Substitutions in a minibinder against a tRNA methyltransferase

The starting design is a 70-residue minibinder with two strands and three helices, set against tRNA (adenine(22)-N(1))-methyltransferase from Intestinibacter, or possibly one domain of it. All structures and binding effects described here are computed, and none is measured in a laboratory.

Target sequence: MLTKVPLENARKEVTRNKLQDKVDLRLGSGIEVLKENEVDEIIIAGMGGMLINNLLKANEKVAHTTEKLILQPMQAPEELRMFLYQNGYKILDEHLVREEHRLYEIIVCKYEGLEPQEIDPIYYEIGLKLIQNNDPLLNDFIENKIRINQNVLKKLEGKEGQGIEDKRAALNKKIDALNDLLNK

Starting binder: MKNVNIKIGEYSDVAIPVGEEDIKKDPKSIIKFLKDLFEEATKKDFSDEEAKKLAEELEKILEEAFKNLS

The binder's first strand pairs through its backbone with target E41, I43 and A45, and its second strand with target R26, while the connecting loop reaches toward the start of the target chain. The second helix lies against the target helix carrying A10, E13, V14 and N17. The third crosses the target's sheet near I43, Y104 and I106.

Each mutant carries one substitution in the binder and is compared with the template, meaning the best design so far.

1. What does F33Y do in the second helix? Prediction: binding is much weaker, and the mutant has no reliable pose. Binder F33 rests against target E13, V14, N17 and L19. Tyrosine adds only a hydroxyl, which may lack room or a hydrogen-bond partner beside the nonpolar V14 and L19.

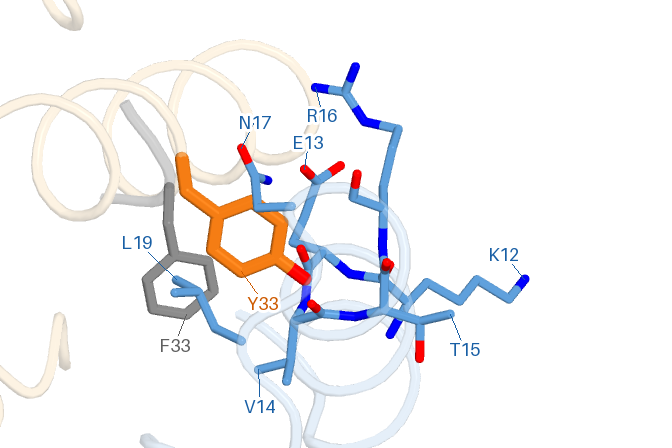
F33Y laid onto the template's pose near target E13, V14, N17 and L19, with the old side chain gray, the new one orange and target residues blue. In every panel, a dashed line is a polar contact in that particular model; a bond that most other predictions lack is treated as absent in the text.

2. How does F33S fare at the same site? Prediction: it is strongly deleterious, again with no dependable placement. Serine is too short to cover the surface that the ring covers. Taken with tyrosine, this suggests the site needs a side chain that is both substantial and nonpolar.

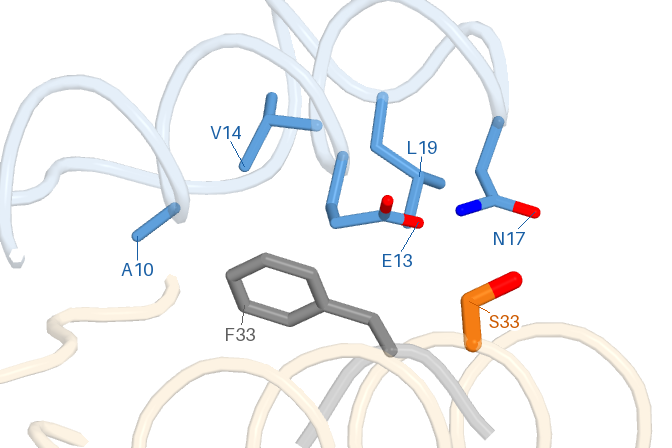
F33S with target A10, E13, V14, N17 and L19.

3. What about I30F, one turn earlier? Prediction: the mutant is far inferior by the score, and its position is uncertain. Binder I30 makes a hydrophobic contact with target L19. Phenylalanine is hydrophobic too, so its larger, flatter shape is the likelier problem.

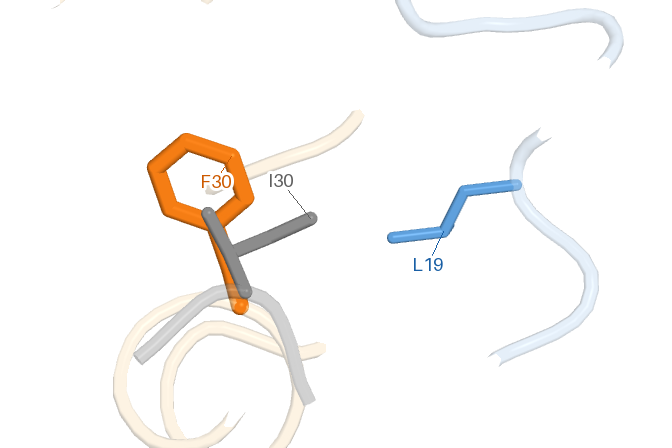
I30F beside target L19.

4. What happens with Y11N, in the loop between the strands? Prediction: binding drops sharply, leaving no trustworthy pose. Binder Y11 leans on target L2 and shares a backbone hydrogen bond with target V5. Asparagine could keep that bond but offers less packing surface, and it may also change the loop's preferred shape.

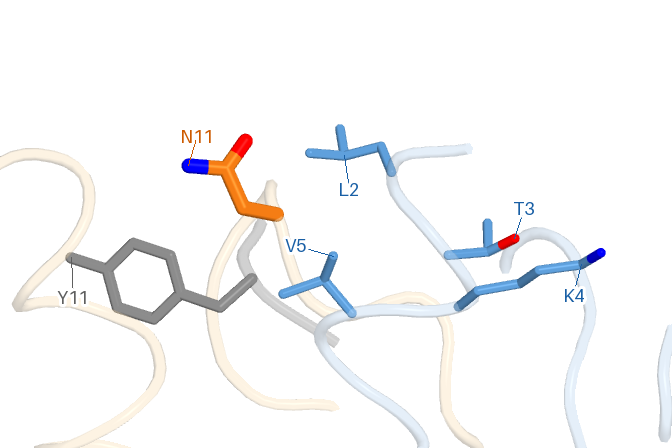
Y11N with target L2, T3, K4 and V5.

5. How does the first helix respond to D22I? Prediction: the substitution is highly deleterious, and the model cannot place the binder with confidence. Binder D22 lies against target K22. No salt bridge is modelled, but an acid is a natural neighbor for lysine, and isoleucine probably forfeits that attraction.

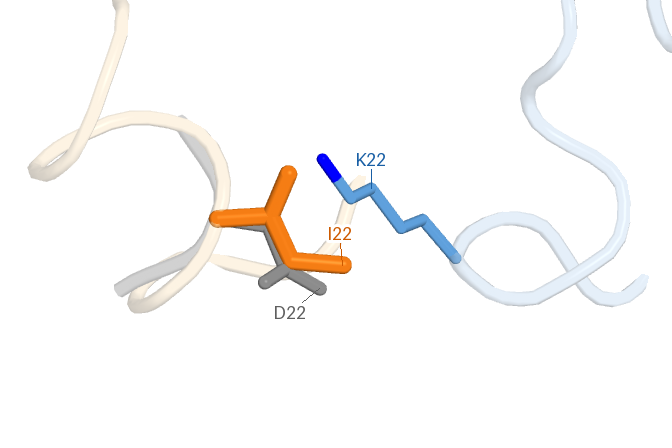
D22I laid onto the template's pose beside target K22.

6. What does N5I do in the first strand? Prediction: it is neutral, so the template stays. Binder N5 touches target L34 and pairs through its backbone with target E41 and I43. Isoleucine keeps all this and also reaches target V39 and I42, while binder K53 gains a salt bridge to target E100. The contacts do not explain why these additions bring no benefit.

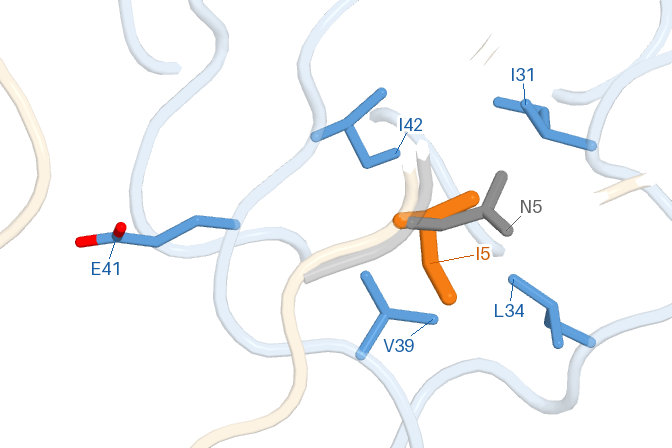
N5I among target I31, L34, V39, E41 and I42.

7. What about L69F, near the binder's end? Prediction: binding is greatly diminished, with no convincing pose. Binder L69 sits against target E41, close to where binder S70 hydrogen-bonds to target E41 and K68. A rigid ring may crowd this arrangement.

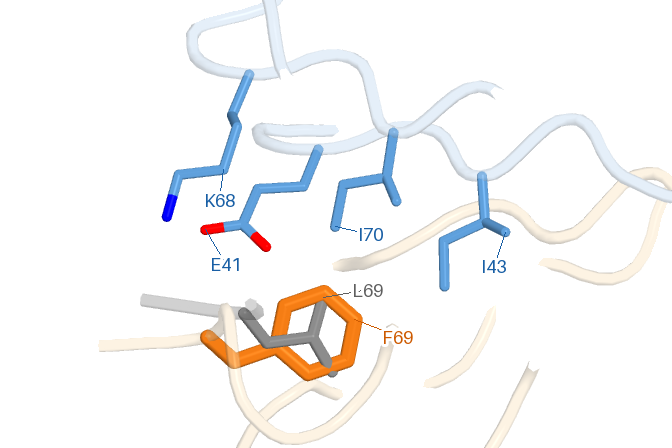
L69F with target E41, I43, K68 and I70.

8. How does A41L play out in the second helix? Prediction: the mutant scores far below the template and has no reliable placement. Binder A41 touches target V5 with just a methyl group. The two surfaces may already be too close to admit leucine.

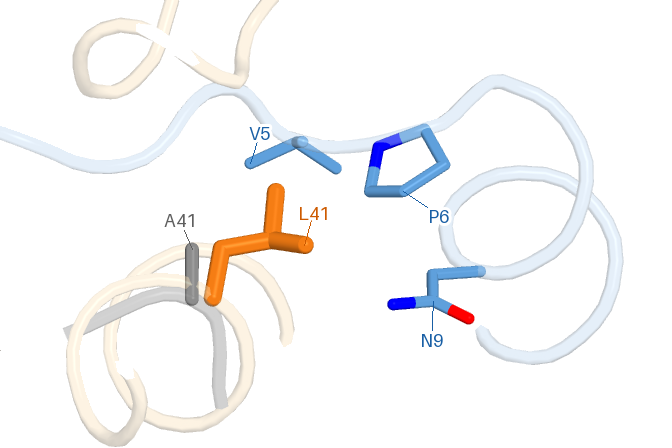
A41L laid onto the template's pose near target V5, P6 and N9.

9. What follows from V18M in the second strand? Prediction: binding is much weaker. Binder V18 only grazes target K22 and V23, whereas methionine settles against V23, as binder I16 now does too. Added contact does not explain the loss. Possibly the strand misses valine's branching next to the backbone, a shape that favors sheets.

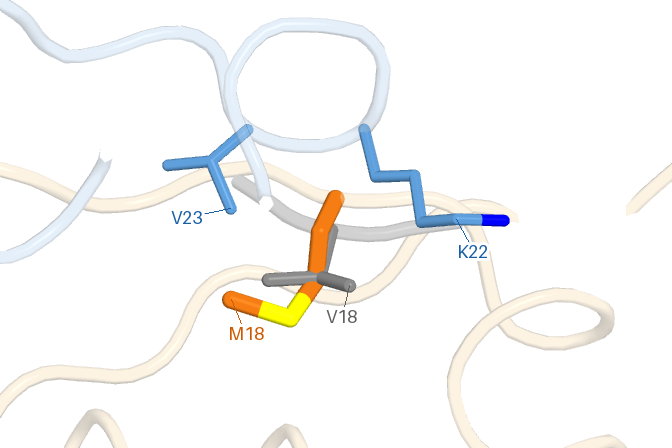
V18M beside target K22 and V23.

10. What does E57L do in the third helix? Prediction: it is strongly deleterious, and the pose becomes uncertain. Binder E57 lies against target E99 and Y104 and hydrogen-bonds to Y104. Leucine cannot make that bond, and its broad, branched end may fit poorly between the two target residues.

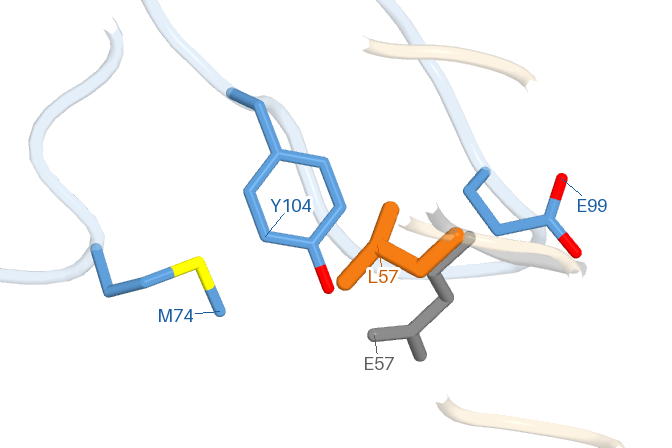
E57L laid onto the template's pose near target M74, E99 and Y104.

11. How about D45N, an acid exchanged for its amide? Prediction: binding falls steeply, with no dependable pose. Binder D45 hydrogen-bonds to both the backbone and the side chain of target T3. Asparagine is similar in size but loses the charge and turns one acceptor into a donor, which could upset that pairing.

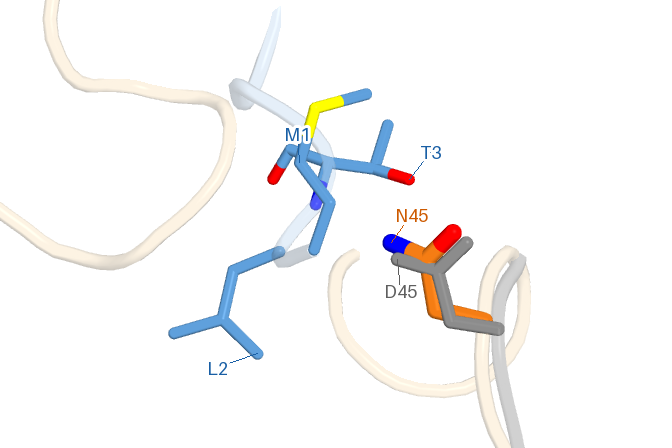
D45N laid onto the template's pose near target M1, L2 and T3.

12. What happens with E57A? Prediction: it boosts binding greatly, and this mutant becomes the template. Alanine still touches target E99 and Y104, although the hydrogen bond to Y104 is gone. Along the same helix, binder I61 gains contact with target I106 and binder E64 hydrogen-bonds to target H95. Elsewhere, binder E56 approaches the like-charged target E100, and target R16 loses both its salt bridge to binder D36 and its unfavorable closeness to binder K32. Removing an acid beside target E99 may help, but leucine does that too. The likelier distinction is size, with alanine letting the helix seat better.

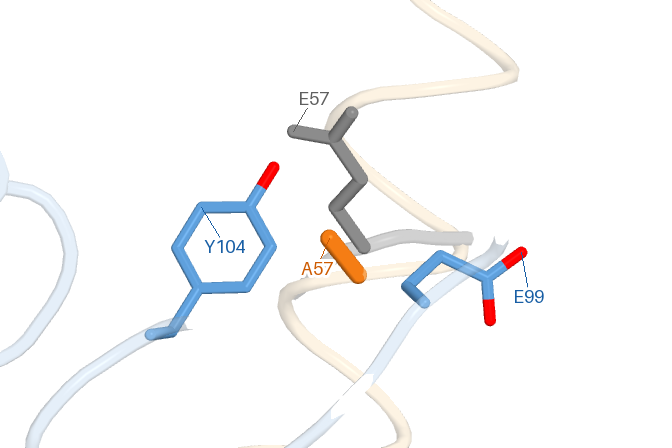
E57A beside target E99 and Y104.

13. What does P17V do in the second strand? Prediction: binding is stronger, and the template now carries both E57A and P17V. In the previous template, binder P17 contacts target D24 and R26 and shares a backbone hydrogen bond with D24. Valine keeps only the bond, but binder K7 and E10 gain hydrogen bonds to the backbone of target S29 and G48, respectively, and binder N3 touches target V39. Valine suits a strand better than proline does, so the gain may come from backbone geometry.

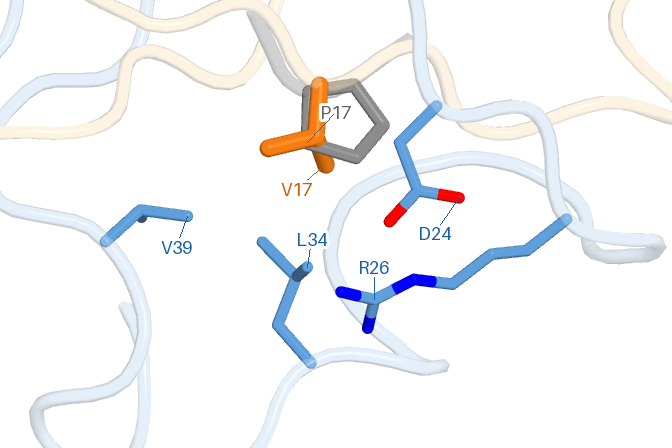
P17V with target D24, R26, L34 and V39.

14. How does I61K fare in the third helix? Prediction: it is far inferior by the score. Binder I61 nestles against target Q72, Y104 and I106. Lysine adds a hydrogen bond from its backbone to Q72 but loses I106, and the bonds just gained by binder K7 and E10 disappear. A charged, flexible side chain seems a poor match for this largely nonpolar patch.

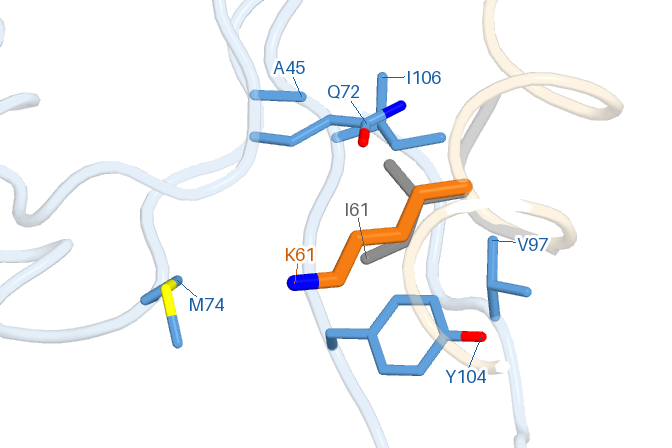
I61K among target A45, Q72, M74, V97, Y104 and I106.

15. What about Y11Q? Prediction: binding is essentially unchanged, and the template is retained. In this template binder Y11 makes no persistent target contact, and neither does glutamine. The contrast with Y11N could reflect the changed template or the different side chain, and these mutants cannot separate the two.

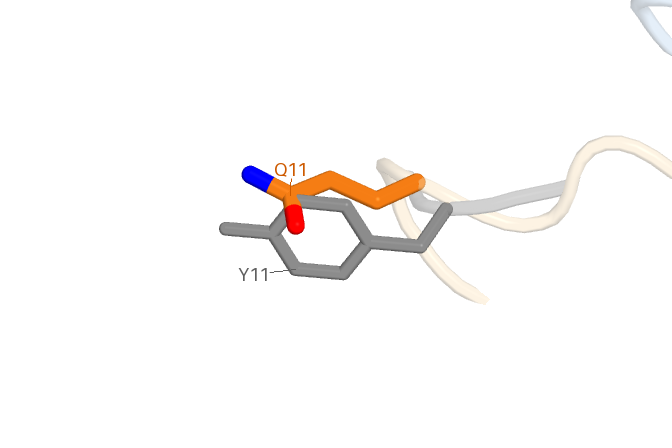
Y11Q, with no target residue close enough to be drawn.

16. What does D13E do in the same loop? Prediction: it is neutral and is not carried forward. Both acids touch target P6 and share a backbone hydrogen bond with target G28. That bond needs no particular side chain, which may be why the extra length matters little.

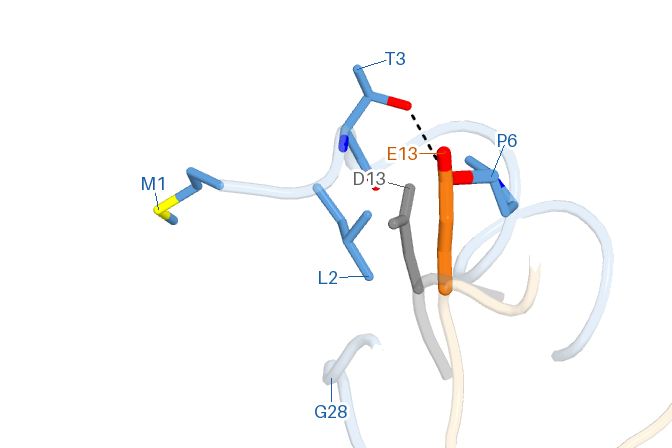
D13E with target M1, L2, T3, P6 and G28.

17. How does V18I compare with the template? Prediction: it scores about the same, so valine stays. Isoleucine turns a glancing contact into packing against target V23, as methionine does, but keeps valine's branching. That fits a preference for strand-friendly shapes, although methionine was tried on an earlier template.

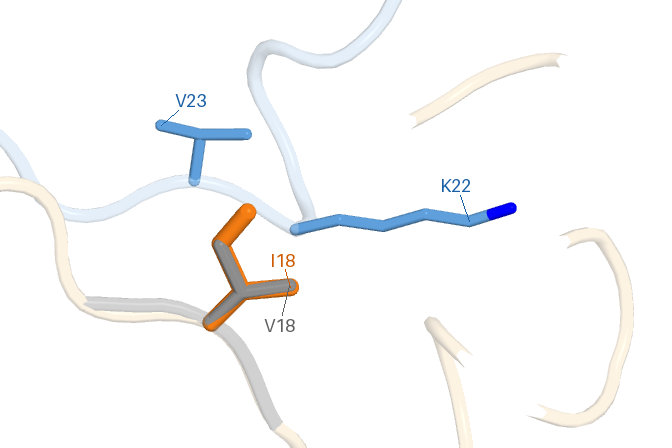
V18I beside target K22 and V23.

18. What comes of E56N in the third helix? Prediction: there is no appreciable effect on binding, and the template stands. Binder E56 sits near two target acids, E99 and E100, while asparagine is uncharged and only brushes E99. The repulsion may cost little because water screens it.

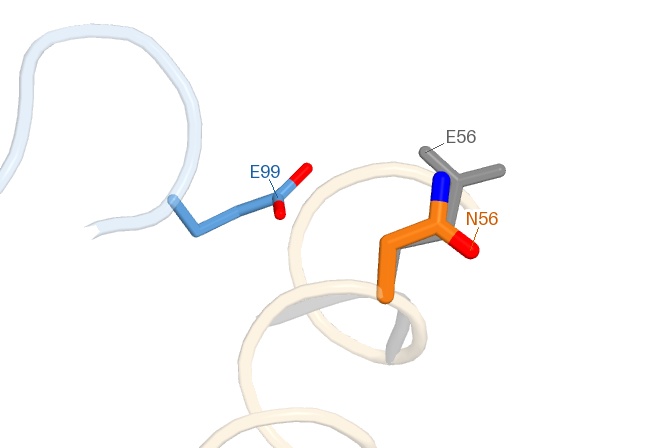
E56N beside target E99.

The best design overall combines E57A and P17V. Its predicted binding is much stronger than the starting design's, and its interface is modelled with confidence.

Final binder: MKNVNIKIGEYSDVAIVVGEEDIKKDPKSIIKFLKDLFEEATKKDFSDEEAKKLAEALEKILEEAFKNLS

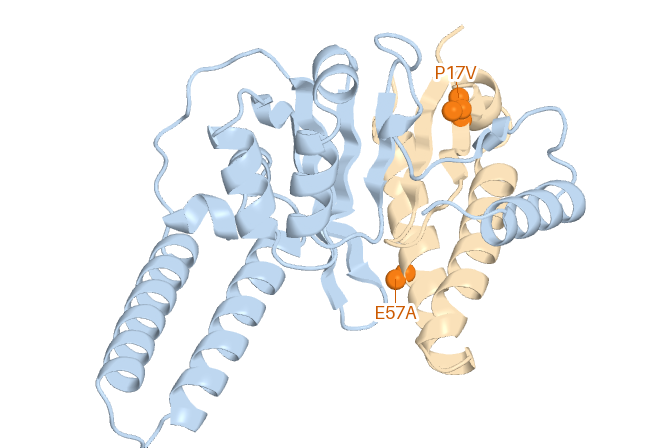
The final complex, with the target pale blue, the binder pale orange and the side chains changed by P17V and E57A as orange spheres.

What does this target want from a binder? The predictions favor backbone pairing on two fronts: the binder's first strand with target E41, I43 and A45, and its second strand and preceding loop with target D24, R26 and G28. In that second strand they prefer valine to proline at position 17, and accept valine or isoleucine at 18.

On the binder's helices, the predictions favor closely fitted nonpolar side chains: phenylalanine at 33 against target V14 and L19, isoleucine at 30 against target L19, isoleucine at 61 against target Y104 and I106, and a small alanine at 57 beside target E99 and Y104. They also favor keeping binder D22 next to target K22. Binder A41 and D45 resist the changes tried on the starting design, though neither holds a steady target contact in the final model.

The changes to avoid, by these predictions, are extra bulk at binder positions 30, 41 and 69, a hydroxyl-bearing replacement at 33, methionine at 18, leucine at 57 and lysine at 61. Asparagine at 11 also calls for caution. Added packing at 5 or 18 and charge removal at 56 bring no predicted gain, so shape and backbone fit appear to matter more here than simply adding contacts.